The target is HypA, a bacterial nickel metallochaperone for hydrogenase maturation.

Target sequence: MCDCGSSRTPGSGPFASGRELVEFVLNAHGGTVALSELPGGGLEHDCQGCGSHFVLKTFVQSCPACGGVHAVSPPRADDPQAIQYAGKDFALQLAA

Starting antibody Fv, numbered sequentially along each chain: VH: QITLKESGPTLVKPTQTLTLTCTFSGFSLTTSELEISWIRQPPGKALEWLASIFSYDFKLYNPSLKSRLTVTKDTSKNQVVLTMTNMDPVDTATYYCARSLGRGFDYWGQGTLVTVSS VL: DIQMTQSPSSLSTSVGDRVTITCRASQDIGFFLAWYQQKPGKAPKLLIYDATSLQSGVASRFSGSGSGTDFTFTISSLQPEDVATYFCQQEYQLIPTFGQGTKLEIK

Predicted starting complex, target first:
């Protein structure tokens, strides 16, 4: 179980996986949160999929090296340890 | 001891801009995971969320009202300010500020009734 | 918007009775639900967060259950000081919406 987003840690948690948090943030406010910039130029971290270093500049972003999708929720958007990963088989949906 | 208090005008004319200040004590705007929200309650009606601001200055607004709302903070004064433009009699409500650390709104101000009338 | 439909709208019952209030969400909100008590002329007071978790300092006679779309708030044995309006609130997708409330009175 994952301590995802805010300080919520119920018995089963609000998110069973990092993917669920990524999907939650991706859909928040009709998708506008996902595109919003993080404060201070973003959060430096290592991609959880491939290990490549990158800056998470928006609440949801793909790793430039491998495409791995990462997100952070608004209550914890100043904490790189709160960044969650959607897993290797997740890709952003391009709804044209 | 944690407290929040709303201050500002109690009577506003239609088309005027409302400015409300939330002043806190017992915690700081630098508190981790902090959210300060403005929520209003028209007489006899349900609560309506207006806006939120986070410790790191990210803001969220009610989509139906966002063109009229601005929220700002002053960390040194422990204050959050709501500005709402083009007030209308339907905006008559008690306005609250409330805080959350991710587990519901655990502390609320006492509220201030704002009446919008000619 | 996620609409919260609360029932009943009002309830009159006796001291010591078990009180049950329900909330239905217009879509699956997981357990992102809170319950509040509001006495006349006062600000809301948080009782339950995350659908079932009792807020610190809240009496154990208050409880919540449910997940998804259907939620229940219970007072196991009504006390005179419990006269208030009770309402639910969801924060799914980071847009809080509130139920209309249930006004609880003592006969």
């Amino acid at each position: 179980m994952c301590d995802c987003g805010s300080s919520r840690t119920p018995g089963s948690g609000p998110f069973a996986s990092g993917r669920e948090l990524v999907e939650f943030v991706l859909n928040a406010h009709g998708g506008t949160v996902a595109l919003s910039e993080l404060p201070g130029g973003g959060l430096e971290h290592d991609c959880q999929g491939c290990g490549s270093h990158f800056v998470l500049k928006t609440f949801v972003q793909s790793c430039p090296a491998c495409g791995g999708v990462h997100a952070v929720s608004p209550p914890r958007a100043d904490d790189p340890q709160a960044i969650q990963y959607a897993g290797k088989d997740f890709a952003l949906q391009l709804a044209a | 001891q944690i407290t929040l208090k709303e201050s500002g005008p109690t009577l506003v004319k239609p088309t005027q801009t409302l400015t409300l200040t939330c002043t806190f004590s017992g915690f700081s705007l630098t508190t981790s995971e902090l959210e300060i929200s403005w929520i209003r309650q028209p007489p006899g009606k349900a609560l309506e969320w207006l806006a939120s601001i986070f410790s790191y200055d990210f803001k969220l607004y009610n989509p139906s009202l966002k063109s009229r709302l601005t929220v700002t903070k002053d960390t040194s004064k422990n204050q959050v300010v709501l500005t709402m433009t083009n007030m209308d009699p339907v905006d008559t409500a008690t306005y609250y500020c409330a805080r959350s650390l991710g587990r519901g709104f655990d502390y609320w101000g006492q509220g201030t009734l704002v009446t919008v009338s000619s | 918007d996620i609409q919260m439909t609360q029932s009943p709208s009002s309830l009159s019952t006796s001291v010591g009775d078990r009180v049950t209030i329900t909330c239905r969400a217009s879509q699956d909100i997981g357990f992102f639900l809170a319950w509040y008590q509001q006495k006349p002329g006062k600000a809301p007071k948080l009782l339950i967060y995350d659908a079932t978790s009792l807020q610190s300092g809240v009496a154990s006679r208050f409880s919540g259950s449910g997940s998804g779309t259907d939620f229940t708030f219970t007072i196991s044995s009504l006390q005179p000081e419990d006269v208030a309006t009770y309402f639910c609130q969801q924060e799914y997708q980071l847009i809080p919406t509130f139920g209309q409330g249930t006004k609880l009175e003592i006969k």

Every structure and binding outcome here is a prediction from a modeled interface, not a measurement.

The first design is heavy-chain Tyr56Leu + Arg103His. Tyr56, in CDR-H2, lies against target Pro39, Phe59, Pro74, Ala77 and Asp78 and hydrogen-bonds to the Pro74 backbone. Arg103, in CDR-H3, only grazes target Ser7 and Arg8. Taken together, the mutations appear to strongly disfavor predicted binding. No reliable pose emerges. Losing the well-seated tyrosine is the likelier cause, though neither mutation is isolated.

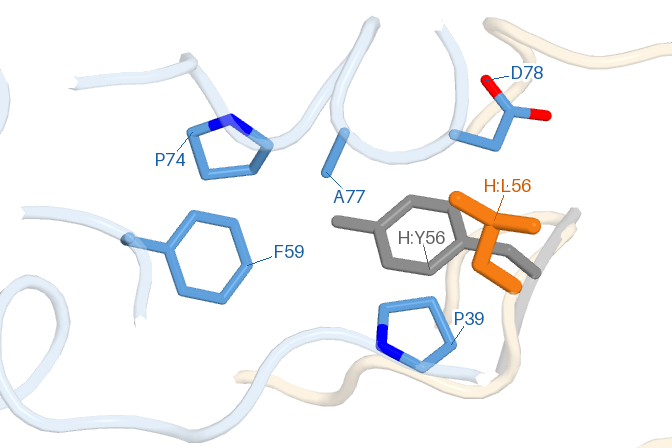
Heavy-chain Tyr56Leu is laid onto the earlier pose, with the old side chain gray, the new one orange, and target Pro39, Phe59 and Pro74 blue. Throughout, dashed lines are the polar contacts of just the one model drawn; only those that persist from model to model count as bonds in the text.

Heavy-chain Glu33Ala changes a CDR-H1 residue that forms a salt bridge with target Arg76. If the binder takes on this mutation, its engagement is predicted to be impaired. The model cannot place the variant with confidence. Alanine has neither the charge nor the reach to pair with arginine, which probably explains the loss.

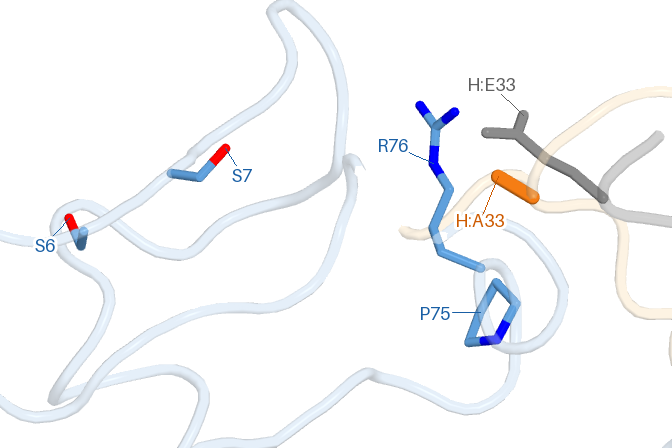
Heavy-chain Glu33Ala is shown with target Pro75 and Arg76.

Heavy-chain Glu33Tyr + Phe58Leu alters the same glutamate and a CDR-H2 ring that rests on target Ser36, Phe59 and Pro74. Set against the working design, its predicted binding is inferior. Its placement is uncertain, and either the missing charge or the smaller side chain at 58 could be responsible.

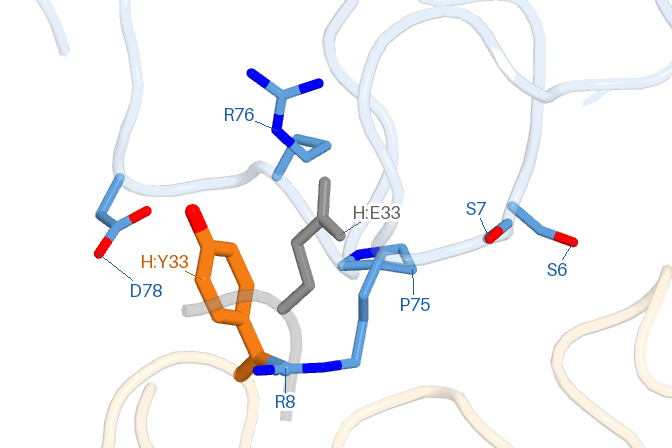
Heavy-chain Glu33Tyr is shown with target Arg8, Pro75 and Arg76.

Heavy-chain Phe58Asn + Tyr61Asp replaces that ring along with a CDR-H2 tyrosine that just brushes target His29. My read of the prediction is probably a large loss in affinity. No dependable pose results. A small polar amide is plausibly a poor partner for target Phe59 and Pro74, although Asp61 may contribute.

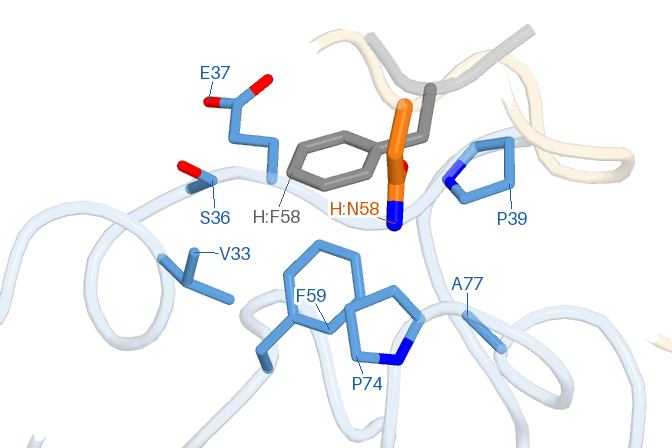
Heavy-chain Phe58Asn is laid onto the earlier pose beside target Ser36, Phe59 and Pro74.

Heavy-chain Glu33Lys + light-chain Asp50Gly changes the partners of two target arginines: Glu33 pairs with Arg76, and Asp50, in CDR-L2, with Arg8. The combination greatly weakens modeled binding. The new contacts are unresolved, but removing both acids and adding a lysine likely suits this positively charged surface poorly.

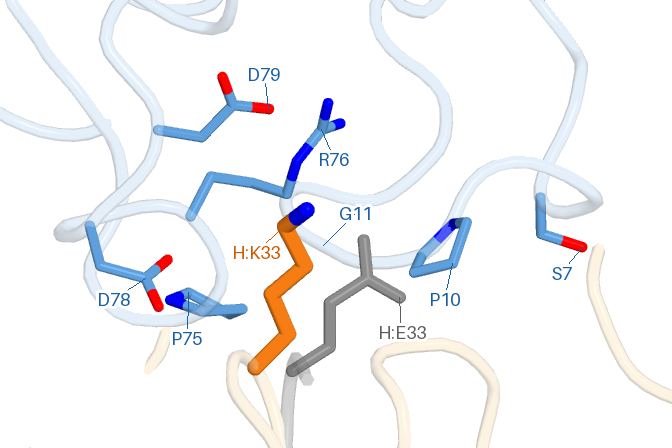
Heavy-chain Glu33Lys is shown with target Pro75, Arg76 and Asp78.

Light-chain Asp50Arg changes only the partner of target Arg8. The variant is expected to leave the binder far less able to bind. With no trustworthy pose, repulsion or crowding between the two arginines remains an inference.

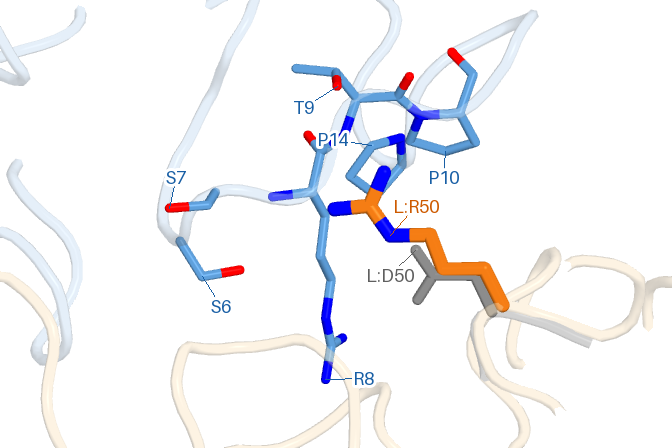
Light-chain Asp50Arg is laid onto the earlier pose near target Ser7, Arg8 and Pro14.

Light-chain Leu94Phe enlarges a CDR-L3 residue that touches target Phe24, Ala28 and Pro74 and hydrogen-bonds through its backbone to His29. Taken on its own, it appears roughly binding-neutral in the model, and the working design stays unchanged. The ring keeps those contacts and adds target Pro75. The pose shifts, bringing light-chain Gln93 onto target Asn27 and Ala28, while target Arg8 loses its hydrogen bond with heavy-chain Gly102, its contact with light-chain Phe32 and its salt bridge with light-chain Asp50. Gains and losses may cancel.

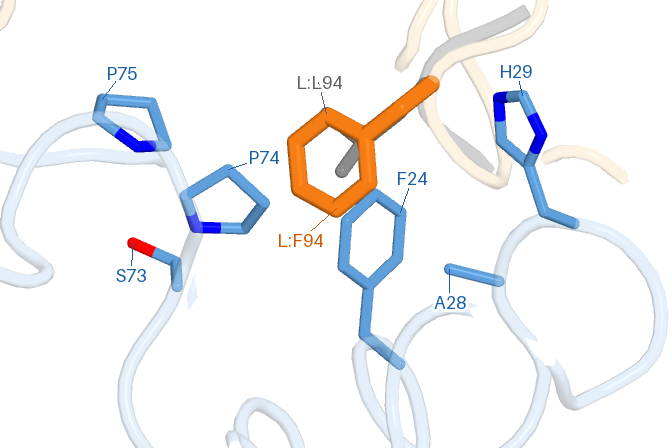
Light-chain Leu94Phe is shown with target Phe24, Ala28, Pro74 and Pro75.

Heavy-chain Glu33Tyr + Tyr56Phe replaces the acid facing target Arg76 and the tyrosine bonded to the backbone of target Pro74. With these mutations, predicted engagement will likely be severely impaired. No clear pose is found. The drop exceeds that of the earlier Glu33Tyr pairing, suggesting that the Tyr56 hydroxyl matters, though it is not tested alone.

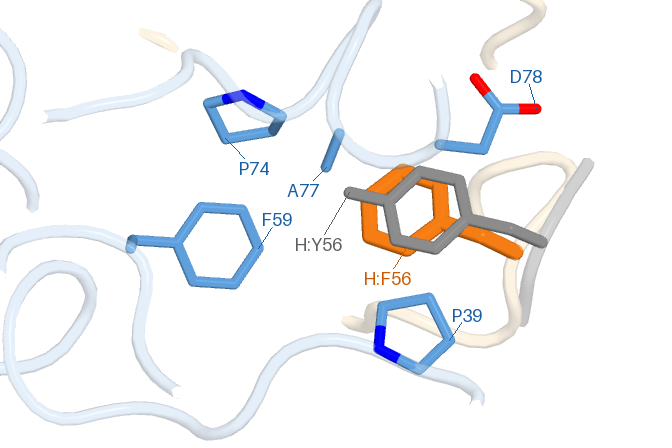
Heavy-chain Tyr56Phe is laid onto the earlier pose beside target Pro39, Phe59 and Pro74.

In heavy-chain Leu60Met + light-chain Tyr92Lys, the original CDR-H2 leucine touches target His29, and the CDR-L3 tyrosine leans on target Phe24. Compared with the working design, computed binding is inferior. The geometry is unsettled. Lysine may be a poor substitute for a ring against Phe24, but the methionine could share the blame.

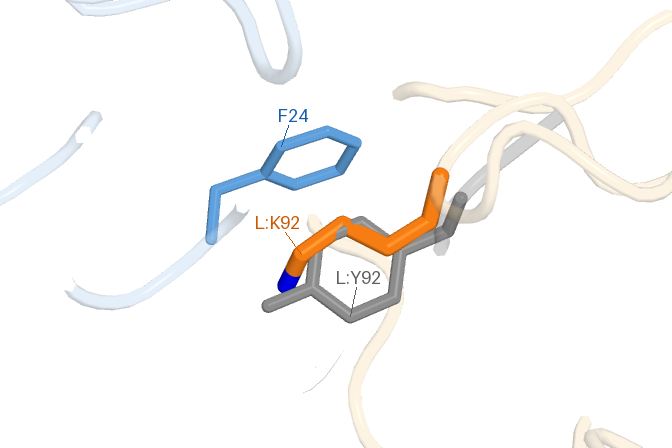
Light-chain Tyr92Lys is shown with target Phe24.

Heavy-chain Leu60Phe + light-chain Phe32Ile varies the same leucine and a CDR-L1 ring that contacts target Arg8, Pro14 and Phe15. I read this one as a probable loss in predicted affinity. The model offers no firm placement. Isoleucine may cover that target loop less well, or the new phenylalanine may crowd target His29.

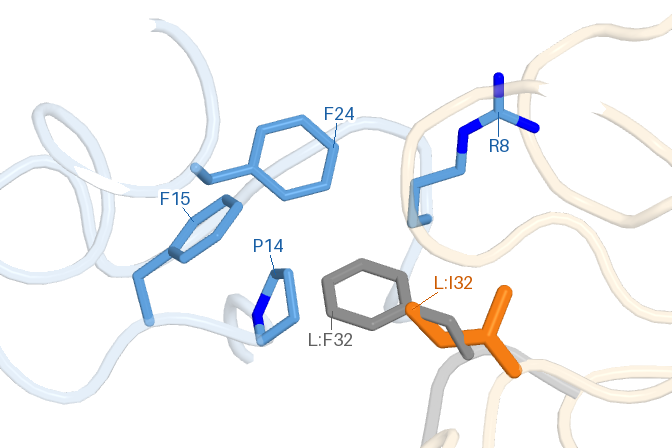
Light-chain Phe32Ile is shown with target Arg8, Pro14 and Phe15.

Light-chain Phe31Asp swaps a CDR-L1 ring resting on target Pro14 for a short acid. It strengthens predicted binding and becomes the working design. Asp31 only skims target Ser12. Heavy-chain Glu33 gains contact with target Phe15, while target Arg8 loses its light-chain Phe32 contact and Asp50 salt bridge and sits near the like charge of heavy-chain Arg103. These contacts do not readily explain the gain. They do suggest that the Asp50 bridge is dispensable, so Asp50Arg may suffer mainly from the arginine it adds.

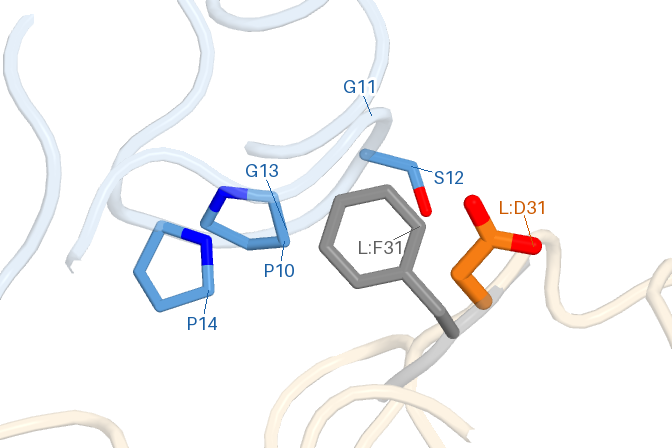
Light-chain Phe31Asp is shown with target Ser12, Gly13 and Pro14.

Heavy-chain Ser32Glu + Phe58Tyr changes a CDR-H1 serine with no consistent target contact and the ring beside target Ser36, Phe59 and Pro74. The variant is predicted to leave the binder much less able to bind. No reliable structure separates the possible causes: the hydroxyl may fit poorly in a largely nonpolar patch, or the glutamate may bring unwelcome bulk and charge.

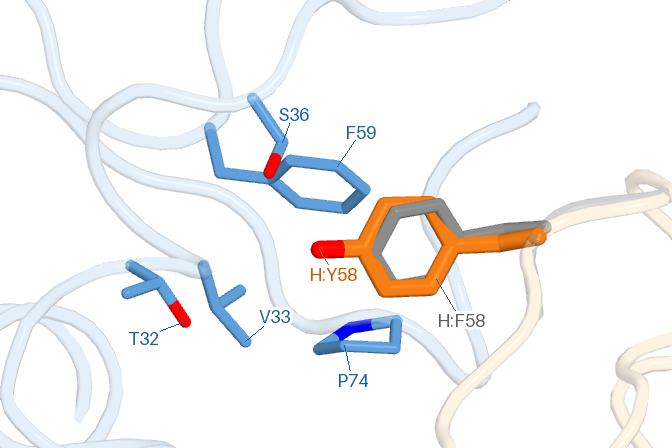
Heavy-chain Phe58Tyr is laid onto the earlier pose near target Val33, Ser36, Phe59 and Pro74.

In heavy-chain Leu101Gln + light-chain Gln93Tyr, the original CDR-H3 leucine grazes target Arg8 and Phe15. The CDR-L3 glutamine lies on target Asn27 and Ala28 and shares a backbone-to-backbone hydrogen bond with His29. Taken together, the mutations appear to favor binding in the model, and both are carried forward. Tyr93 keeps those contacts and reaches target Phe24, plausibly adding aromatic packing, while Gln101 hardly meets target Phe15. Heavy-chain Ser32 now hydrogen-bonds to target Asp78 and the Pro75 backbone. Heavy-chain Glu33 and Phe54 lose contact with target Phe15 and Pro75, respectively.

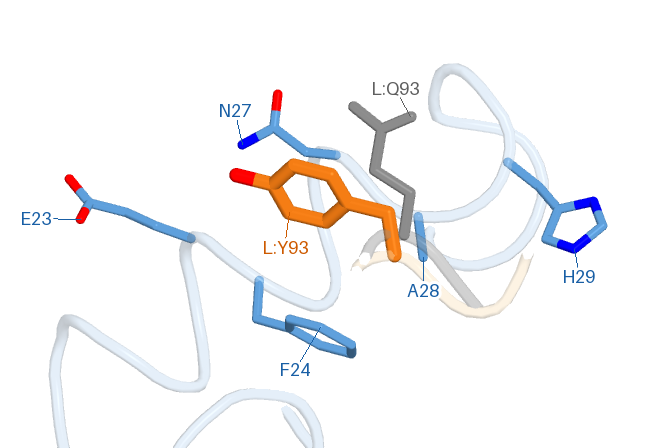
Light-chain Gln93Tyr is shown with target Phe24, Asn27, Ala28 and His29.

Light-chain Tyr93Gln restores glutamine where the ring meets target Phe24, Asn27 and Ala28, leaving heavy-chain Gln101 in place. If the binder takes on this mutation, its engagement is expected to be greatly impaired. The pose is no longer well defined. This isolates Tyr93 as important in the working design, probably because its ring covers the target helix more broadly.

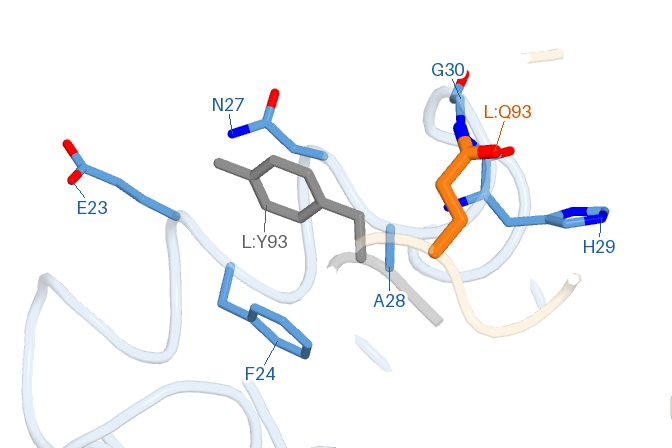
Light-chain Tyr93Gln is shown with target Phe24, Asn27 and Ala28.

Heavy-chain Leu60Ile + light-chain Tyr93Trp reshapes the side chain on target His29 and enlarges the ring on target Phe24, Asn27 and Ala28. Set against the working design, its modeled binding is far inferior. The new contacts cannot be assigned. Tryptophan may be too bulky here, or isoleucine's branching may fit poorly.

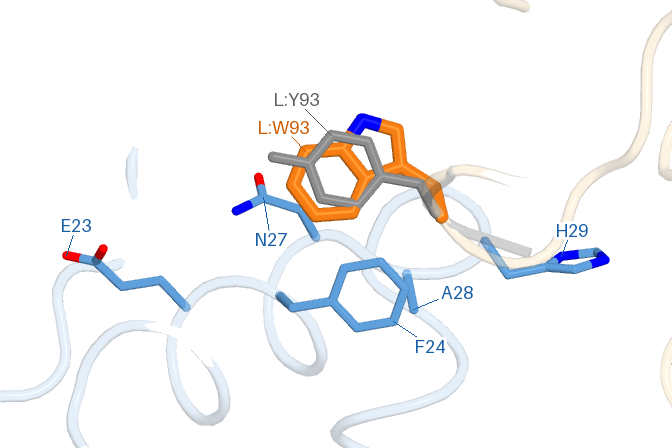
Light-chain Tyr93Trp is shown with target Glu23, Phe24, Asn27 and Ala28.

Heavy-chain Gly102Ser + light-chain Tyr92Trp changes a CDR-H3 glycine in faint contact with target Phe15 and a tyrosine now lying on target Gly13 and Phe24. My read is probably a gain in predicted affinity, and both mutations are kept. Ser102 settles against target Phe15 and Pro75, while Trp92 retains the tyrosine's contacts and extends to target Ser12. Both may fill space at the interface, and neither can take sole credit.

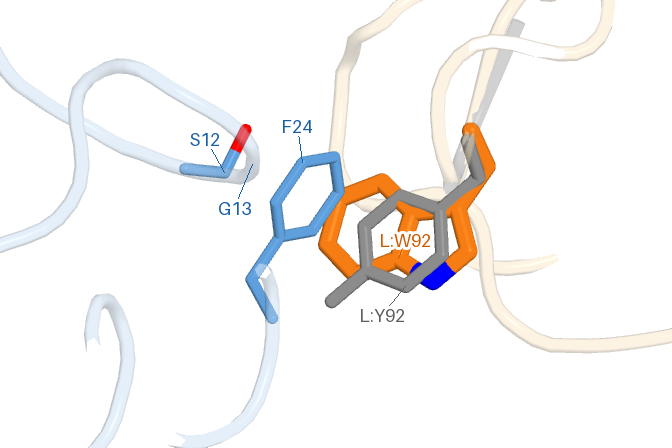
Light-chain Tyr92Trp is shown with target Ser12, Gly13 and Phe24.

The best design overall carries heavy-chain Leu101Gln + Gly102Ser and light-chain Phe31Asp + Tyr92Trp + Gln93Tyr. It is predicted to bind far better than the start, with a confidently modeled interface.

Final sequence: VH: QITLKESGPTLVKPTQTLTLTCTFSGFSLTTSELEISWIRQPPGKALEWLASIFSYDFKLYNPSLKSRLTVTKDTSKNQVVLTMTNMDPVDTATYYCARSQSRGFDYWGQGTLVTVSS VL: DIQMTQSPSSLSTSVGDRVTITCRASQDIGDFLAWYQQKPGKAPKLLIYDATSLQSGVASRFSGSGSGTDFTFTISSLQPEDVATYFCQQEWYLIPTFGQGTKLEIK

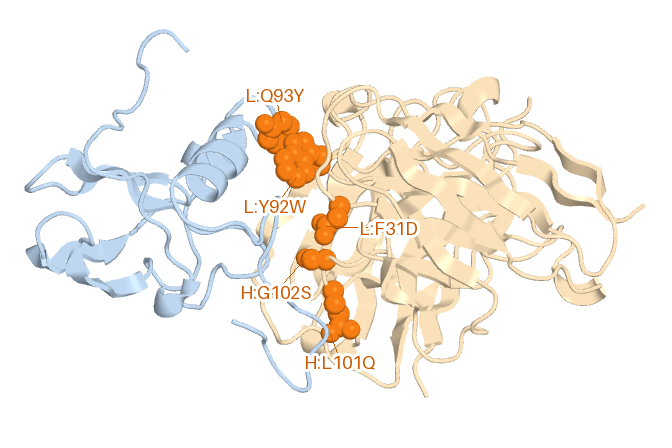
The final complex shows the target in pale blue and the binder in pale orange, with side chains that differ from the start as orange spheres.

The predictions favor aromatic coverage of two HypA patches. Around target Phe59 and Pro74, they favor heavy-chain Tyr56, with its hydrogen bond to the target backbone, flanked by Phe54 and Phe58. Around target Phe24, they favor light-chain Tyr93, the best-supported choice, beside Trp92 and either leucine or phenylalanine at 94. Heavy-chain Trp49 and Leu60 and light-chain Ile95 give target His29 a hydrophobic surface to rest on.

Elsewhere, the favored design relies largely on short polar or acidic residues. Light-chain Asp31 hydrogen-bonds to target Ser12 in the final model, next to light-chain Phe32 on target Pro14 and Phe15. Heavy-chain Ser32 and Ser102 meet target Pro75. Heavy-chain position 33 favors glutamate, whose salt-bridge partner on the target is Arg76 at the start and Arg8 at the end.

The predictions argue against removing that acid, placing arginine at light-chain 50, or returning light-chain 93 to glutamine. On the weaker evidence of paired mutations, they also discourage replacing heavy-chain Tyr56, Phe58 or Leu60 or light-chain Phe32, and introducing glutamate at heavy-chain 32, lysine at light-chain 92 or tryptophan at light-chain 93.